User: The target is large ribosomal subunit protein eL33, from the TACK group.

Target sequence: MSITVLKGSTGIIINYRRAKHDQKTNEILIKFPGINSEKTAAKLIGKKIIWESPKGKRIKGKIVATHGKKGTLRARMEKGIPGEAIGGQVILY

Starting binder: SKEEAIEAMFRASDELANQGYSYSQIFDLFKELQPTIEREHPELKRMYRNFLKAVEGVKKLEEAEKAANQ

Backbone model:
Amino acid sequence: MSITVLKGSTGIIINYRRAKHDQKTNEILIKFPGINSEKTAAKLIGKKIIWESPKGKRIKGKIVATHGKKGTLRARMEKGIPGEAIGGQVILY
Amino acid sequence: SKEEAIEAMFRASDELANQGYSYSQIFDLFKELQPTIEREHPELKRMYRNFLKAVEGVKKLEEAEKAANQ
């Protein structure tokens, strides 16, 4: 099944991208439902996303690469996501 | 953990899609579980709502695609 993810679609932060000696809080791992392969995920590289806090704070970011073979994507945010990022919503913009 | 919970949610939805369920059916199944998840795991409430909204978005894209092909 092929799913086309469009402007306005939402995804979920599943983790922070981590280095062995450093945690990069402005780099996040995200997934979108229906994007479950590296090939389909690669189509989203370059697209813009926005994270919105419960209080209305907005942080913009960009999908920069695939991560693994199961559709996970790496995004670089303009600022680190405060608080509990895992489970947070991102919106394709 | 929240990481394990979100991984399980995506694994479950992907597996259902692989079995041929539509995203409308997948959404309905997760929506039906929402009161139970929120009652038994209040720490997951926001995450589960966000996941439901993401799945609902795919459901709507699926519905729009079918309508366009009539």

Advisor: All the structures and effects that follow are computed predictions, not measurements.

User: The binder's Lys2 forms a salt bridge with target Glu84, and its Met47 rests on Ile86 and Gly87. Does K2W+M47W hold the target more tightly?

Advisor: Seemingly not; its predicted grip loosens sharply, with no reliable binding arrangement. Tryptophan cannot form that salt bridge, and two bulky rings may not fit. The starting binder remains the template, the best design so far.

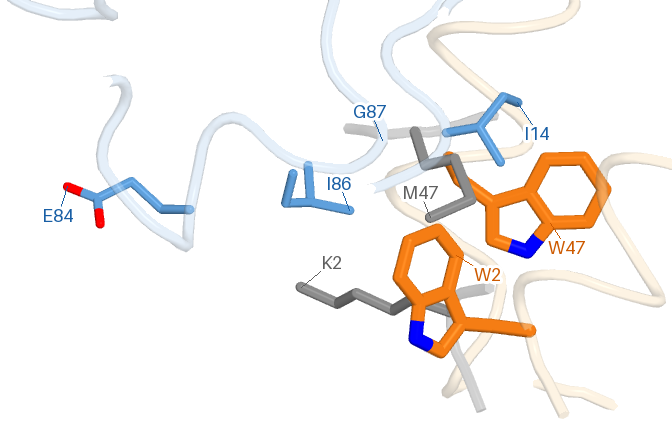
K2W+M47W near target Glu84, Ile86 and Gly87, with old side chains gray, new ones orange and target residues blue. Only one of the repeated predictions is pictured each time, with dashes for its possible hydrogen bonds; the discussion ignores those that don't recur across predictions.

User: Binder Phe51 grazes target Ile12, while Ala54 sits against Ile12 and Pro33. Does F51Y+A54D compromise recognition?

Advisor: Yes, severely: the model cannot place this mutant with confidence. Aspartate probably pays a penalty for burying its charge against nonpolar residues, though tyrosine may contribute.

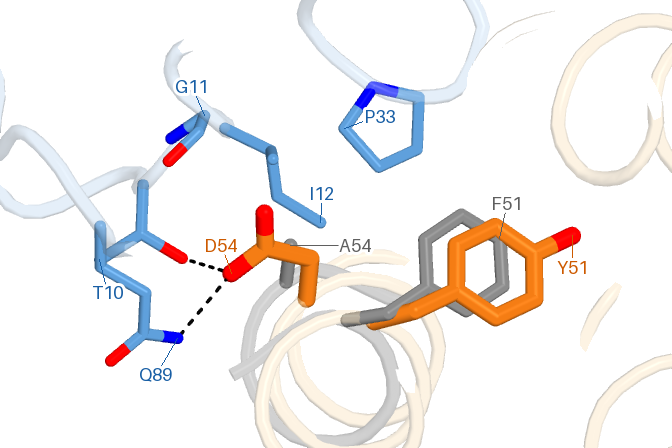
F51Y+A54D near target Thr10, Ile12 and Pro33.

User: Binder Phe10 contacts target Ile12, Ile14, Lys31, Phe32 and Pro33, and Leu61 contacts target Leu6. Does F10R+L61M enhance affinity?

Advisor: No, predicted affinity is greatly diminished, and the complex is uncertain. Arginine puts a positive charge on a largely hydrophobic patch beside Lys31, a likelier problem than the conservative methionine.

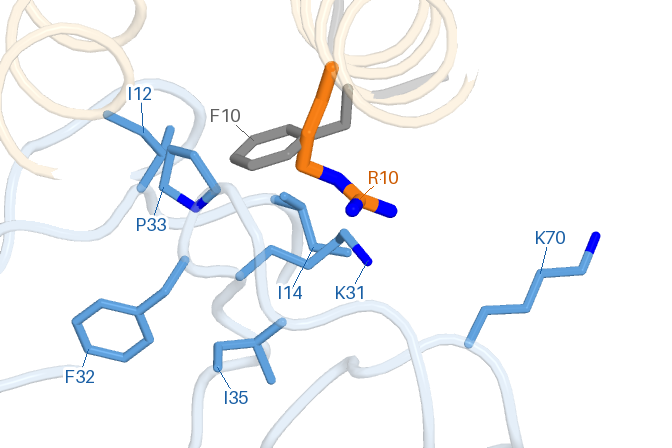
F10R, laid onto the template's pose, near target Ile12, Lys31 and Pro33.

User: F10A+V55I changes the same phenylalanine and binder Val55, which touches target Pro33. Does the binder hold on any differently?

Advisor: Yes, it is predicted to lose hold badly, with no dependable placement. Alanine presumably leaves the ring's space empty, and isoleucine may crowd Pro33.

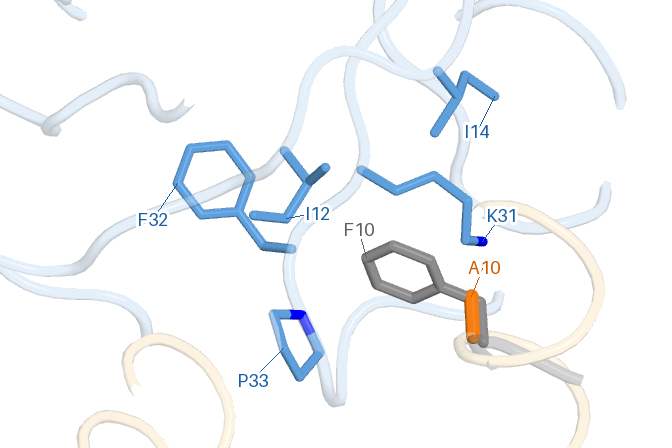
F10A, laid onto the template's pose, near target Ile12, Phe32 and Pro33.

User: K2E+A54L alters the binder's partner for target Glu84 and its alanine against Ile12 and Pro33. Is the grip tighter?

Advisor: Seemingly not; the modelled grip is far looser and no clear complex emerges. Glutamate may repel Glu84, and leucine may be too large for this close approach.

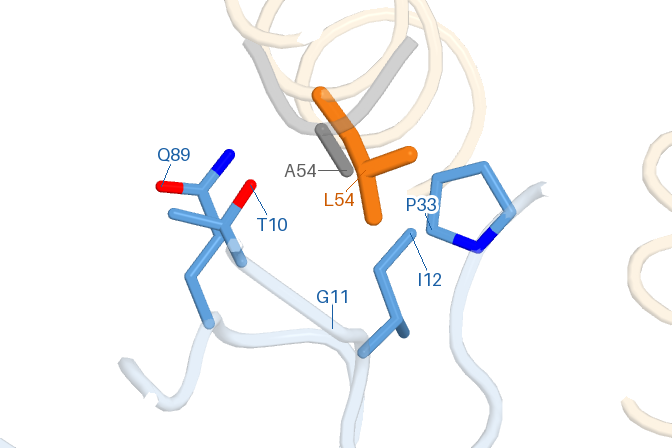
A54L near target Thr10, Ile12 and Pro33.

User: F10I+E62F replaces the binder's ring on the Ile12 patch and its Glu62, which brushes target Met1. Does recognition suffer?

Advisor: Yes, predicted recognition suffers heavily, leaving the binder's position unresolved. Isoleucine is hydrophobic but branched, so the flat ring's shape may matter, although E62F clouds that inference.

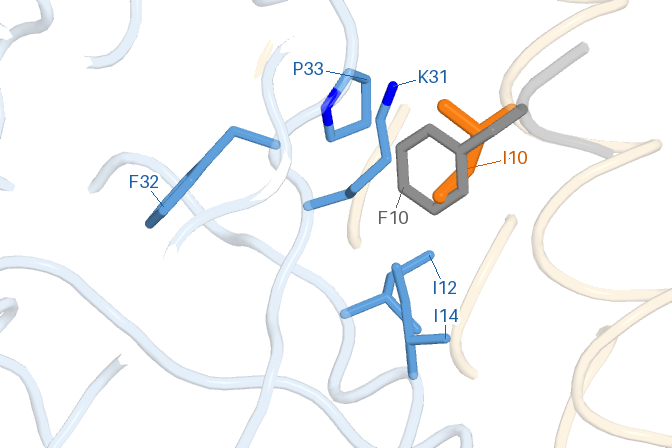
F10I near target Ile12, Ile14 and Pro33.

User: Binder Ile6 lies on target Ile12 and Ile14, and Arg46 skims target Pro54. With Phe10 and Glu62 also replaced, does I6L+F10H+R46Y+E62A improve affinity?

Advisor: No, expected affinity drops steeply, without a trustworthy structure. Histidine keeps a ring, but a smaller, more polar one that may cover the patch poorly. Any of the four replacements could contribute.

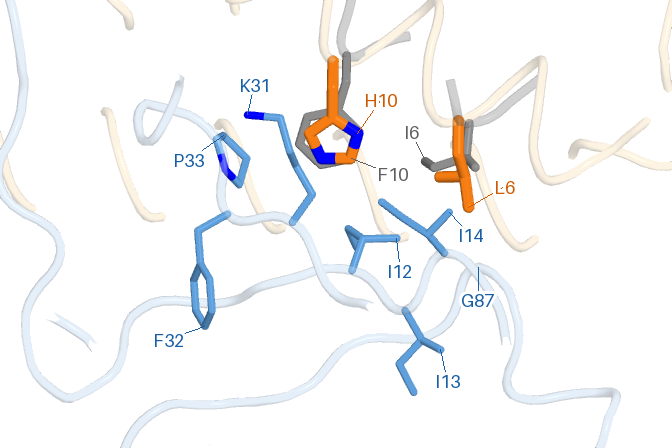
I6L+F10H near target Ile12, Ile14 and Pro33.

User: I6L+D14K pairs that leucine with a change at binder Asp14, which lightly touches target Lys31, Gly34 and Asn36. Is the hold any different?

Advisor: Yes, the predicted hold weakens. The binder's Leu6 still meets both isoleucines and Lys14 rests on Asn36, but its Glu3 and Tyr23 lose hydrogen bonds to target Asn15 and Gly34, and Tyr23 leaves Ile3. Repulsion from Lys31 or leucine's different shape may shift the binder.

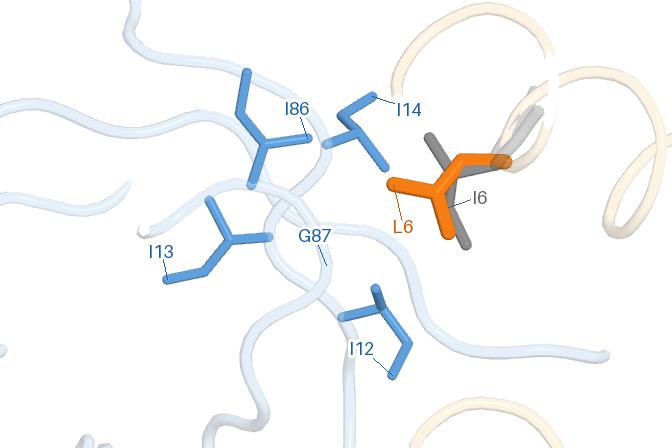
I6L near target Ile12 and Ile14.

User: Binder Asn50 hydrogen-bonds to the backbone of target Gly87, and Phe10, Phe51 and Ala54 all reach Ile12. Does F10I+N50Y+F51I+A54L grip more tightly?

Advisor: Seemingly not; the computed grip is much weaker, with no convincing fit. Reshaping three side chains around Ile12 while removing asparagine's amide probably disrupts the interface's center.

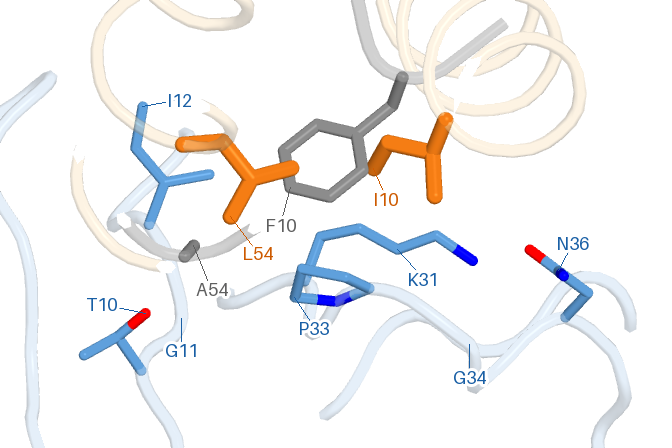
F10I+A54L near target Thr10, Ile12 and Pro33.

User: M47L+N50G+A54D+E62P changes binder residues touching target Ile86, Gly87, Ile12, Pro33 and Met1. Is recognition compromised?

Advisor: Yes, drastically in the prediction, which settles on no firm arrangement. Glycine and proline tend to destabilize helices, and both fall in the binder's third helix, along with the charge at position 54.

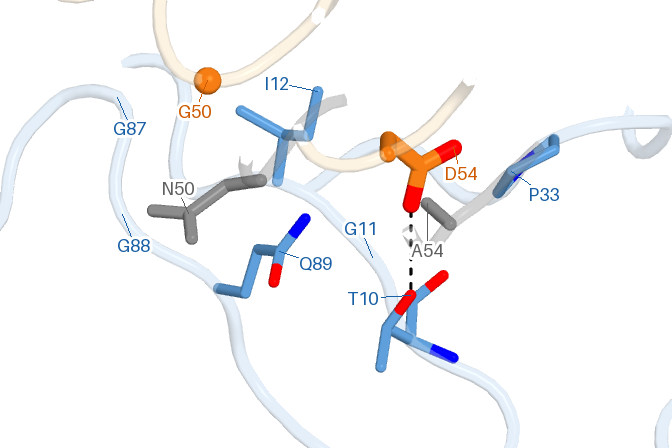
N50G+A54D near target Ile12, Pro33 and Gly87.

User: Binder Glu3 hydrogen-bonds to target Asn15, while Glu65 has no lasting contact. Does E3Q+E65L enhance affinity over the template?

Advisor: Yes, predicted affinity is enhanced. Gln3 lies against Asn15 and Ile86 and Leu65 grazes Met1, although binder Tyr23 and Val58 leave target Ile3. Shedding two charges may suit these partly nonpolar edges, but neither replacement can be credited alone. This mutant becomes the template.

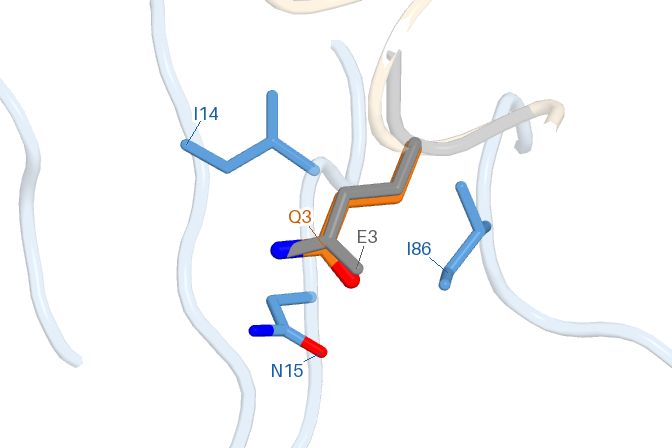
E3Q near target Ile14, Asn15 and Ile86.

User: Binder Tyr23 touches target Gly34 and hydrogen-bonds to its backbone, and Ala54 sits on Ile12 and Pro33. Does Y23L+A54S change the hold?

Advisor: Yes, the modelled hold is far weaker. Leu23 hardly reaches Gly34. Ser54 keeps alanine's contacts and adds a hydrogen bond to target Thr10, while binder Asn50 gains one to Gln89. These gains may not repay losing tyrosine or burying a hydroxyl.

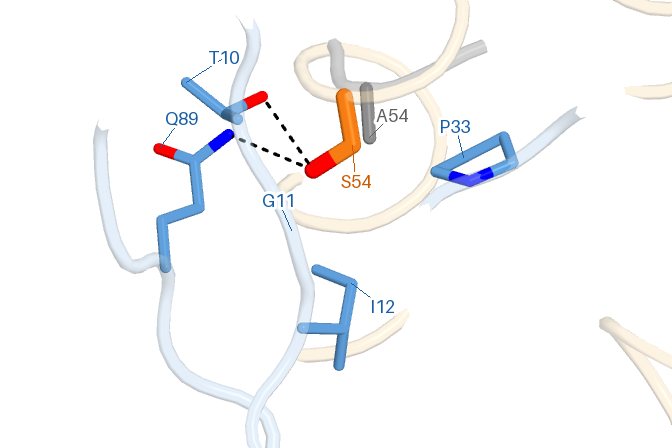
A54S near target Thr10, Ile12 and Pro33.

User: Binder Asp14 now forms a salt bridge with target Lys31 and touches Asn36; Met9, Ser13 and Lys60 make no steady contact. Does M9L+S13E+D14A+K60R hold more tightly?

Advisor: Seemingly yes, the predicted grip tightens. Glu13 rests on target Pro33 and hydrogen-bonds to Asn36 and the Gly34 backbone. Ala14 keeps the Asn36 contact, while Leu9 and Arg60 stay clear. Binder Lys2 and Ile6 gain Ile86 and Gln3 gains Ile14, whereas Phe10 leaves Ile14 and Tyr23 leaves Gly34. Glutamate's longer reach plausibly outweighs the lost salt bridge, though its effect is not isolated. All four replacements join the template.

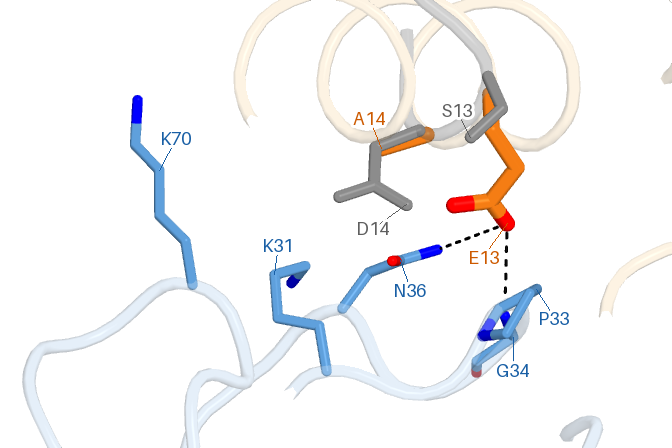
S13E+D14A near target Lys31, Pro33, Gly34 and Asn36.

User: Binder Gln3 touches target Ile14 and Asn15, Met47 touches Gly87, Ala54 touches Pro33, and Leu65 touches Met1. Does Q3V+M47Q+A54I+L65I compromise recognition?

Advisor: Yes, computed recognition collapses, and no pose is credible. Isoleucine may overfill position 54, and three new beta-branched residues could weaken the helices.

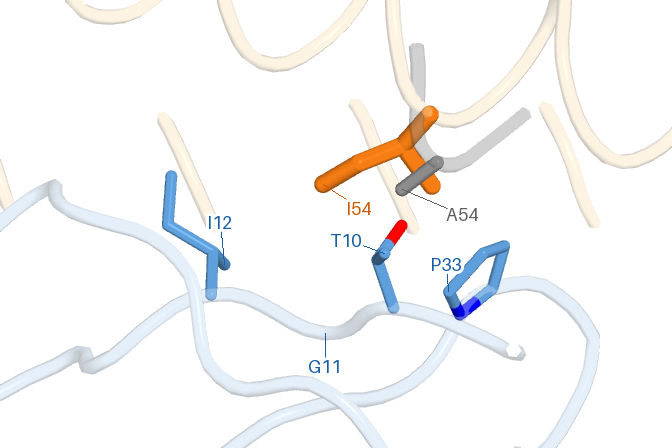
A54I near target Thr10, Ile12 and Pro33.

User: Binder Lys53 brushes target Thr10 and Gln89, and Val55 rests on Pro33. Does K53P+V55Y raise affinity?

Advisor: No, predicted affinity falls a long way. Tyr55 still meets Pro33 and Pro53 grazes Gln89. Despite gains elsewhere, binder Phe10, Glu13 and Ala14 lose packing on target Phe32, Pro33 and Asn36, respectively. A kinked helix or tyrosine's bulk could displace them.

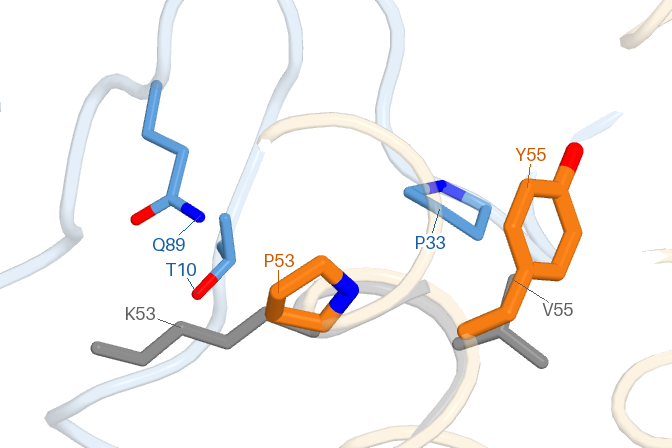
K53P+V55Y near target Thr10, Pro33 and Gln89.

User: K2L+Q3E+E13F+Q25K replaces the binder's partners for target Glu84, Asn15 and the Pro33 loop, plus the noncontacting Gln25. Does it hold on differently?

Advisor: Yes, its hold is predicted to slacken. Leu2 keeps Ile86 and Phe13 keeps Pro33, but the salt bridge and both loop hydrogen bonds disappear, along with some nearby packing. Glu3 hydrogen-bonds to Asn15, and Lys25 touches nothing. Hydrophobic contact apparently cannot substitute for the lost polar interactions.

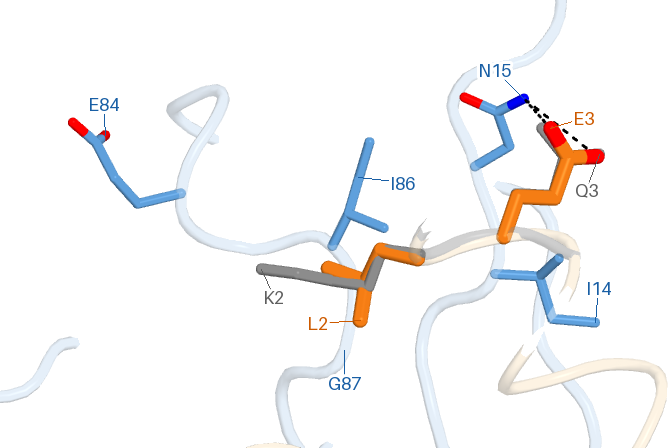
K2L+Q3E near target Asn15, Glu84 and Ile86.

User: Binder Lys53 skims target Thr10 and Gln89, and Glu62 now rests on Ile3. Does K53E+E62Q grip more tightly?

Advisor: Seemingly not; its predicted grip stays similar. Glu53 hydrogen-bonds to Gln89, while Gln62 loses contact. The changes may cancel, or these peripheral positions may matter little. The template stays.

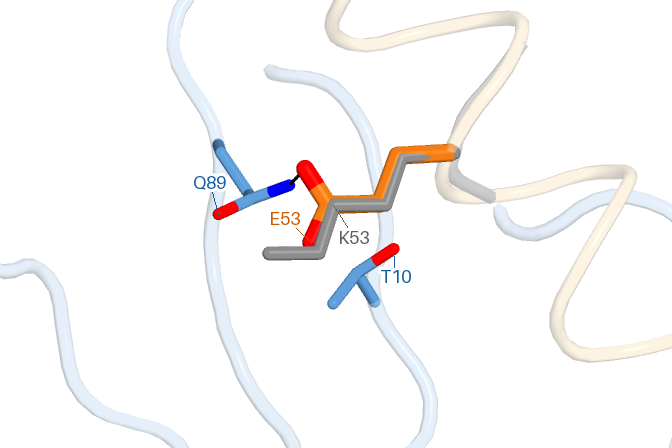
K53E near target Thr10 and Gln89.

User: Binder Glu13 bonds to target Gly34 and Asn36, and Phe51 just reaches Ile12. Does E13R+F51V impair recognition?

Advisor: Yes, modelled recognition is gravely impaired, and the placement is unreliable. Arginine lacks glutamate's hydrogen-bond acceptors and brings positive charge near Lys31. Valine might also undermine the binder's own packing.

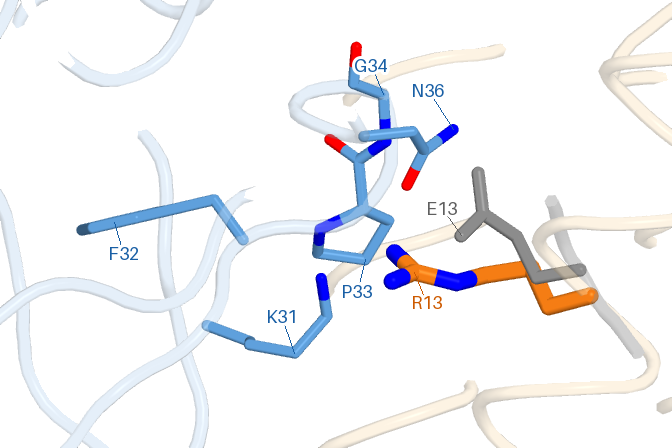
E13R, laid onto the template's pose, near target Lys31, Gly34 and Asn36.

User: Binder Lys2 pairs with target Glu84, Ile6 touches Ile12 and Ile86, Glu7 touches Ile14, and Tyr23 touches Ile3. Does K2R+I6V+E7D+Y23E enhance affinity?

Advisor: No, expected affinity is much diminished. Arg2 bonds to the Ile14 backbone instead of Glu84, Val6 only grazes Ile14, Asp7 loses contact, and Glu23 stays on Ile3. Binder Phe10 trades Ile12 and Phe32 for Ile14, and Glu13 gains a salt bridge to Lys31. The shorter side chains may let the first helix slip.

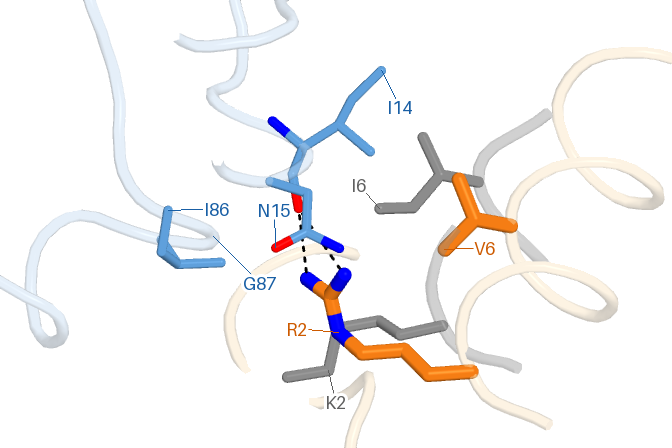
K2R+I6V near target Ile14, Asn15 and Ile86, with the template laid onto the new pose.

User: Which design comes out best?

Advisor: The template carrying E3Q+M9L+S13E+D14A+K60R+E65L, which has a confidently modelled interface and is predicted to bind better than the starting binder.

Its sequence: SKQEAIEALFRAEAELANQGYSYSQIFDLFKELQPTIEREHPELKRMYRNFLKAVEGVKRLEEALKAANQ

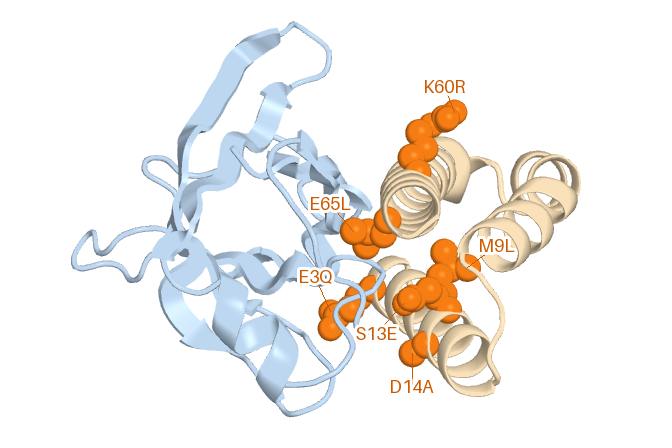
The final complex, with the target pale blue, the binder pale orange and side chains that differ from the start as orange spheres.

User: What does this target want from a binder?

Advisor: The predictions favor nonpolar coverage of target Ile12 and Pro33: phenylalanine at binder position 10, isoleucine at 6, a small alanine at 54, and valines at 55 and 58. Every mutant altering Phe10 or Ala54 fares far worse, though always alongside other replacements.

Around that center, they favor polar partners: Lys2 for target Glu84, Gln3 beside Asn15, Glu13 for Gly34 and Asn36, and Asn50 for the Gly87 backbone. Binder Met47 covers Gly87, while Tyr23, Leu61 and Leu65 meet target Ile3, Leu6 and Met1, respectively. Positions 53 and 62 appear to tolerate some polar replacements.

They disfavor charge on the central patch, anything larger than alanine at 54, positive residues at 13 or 14 near target Lys31, and proline or glycine within the third helix.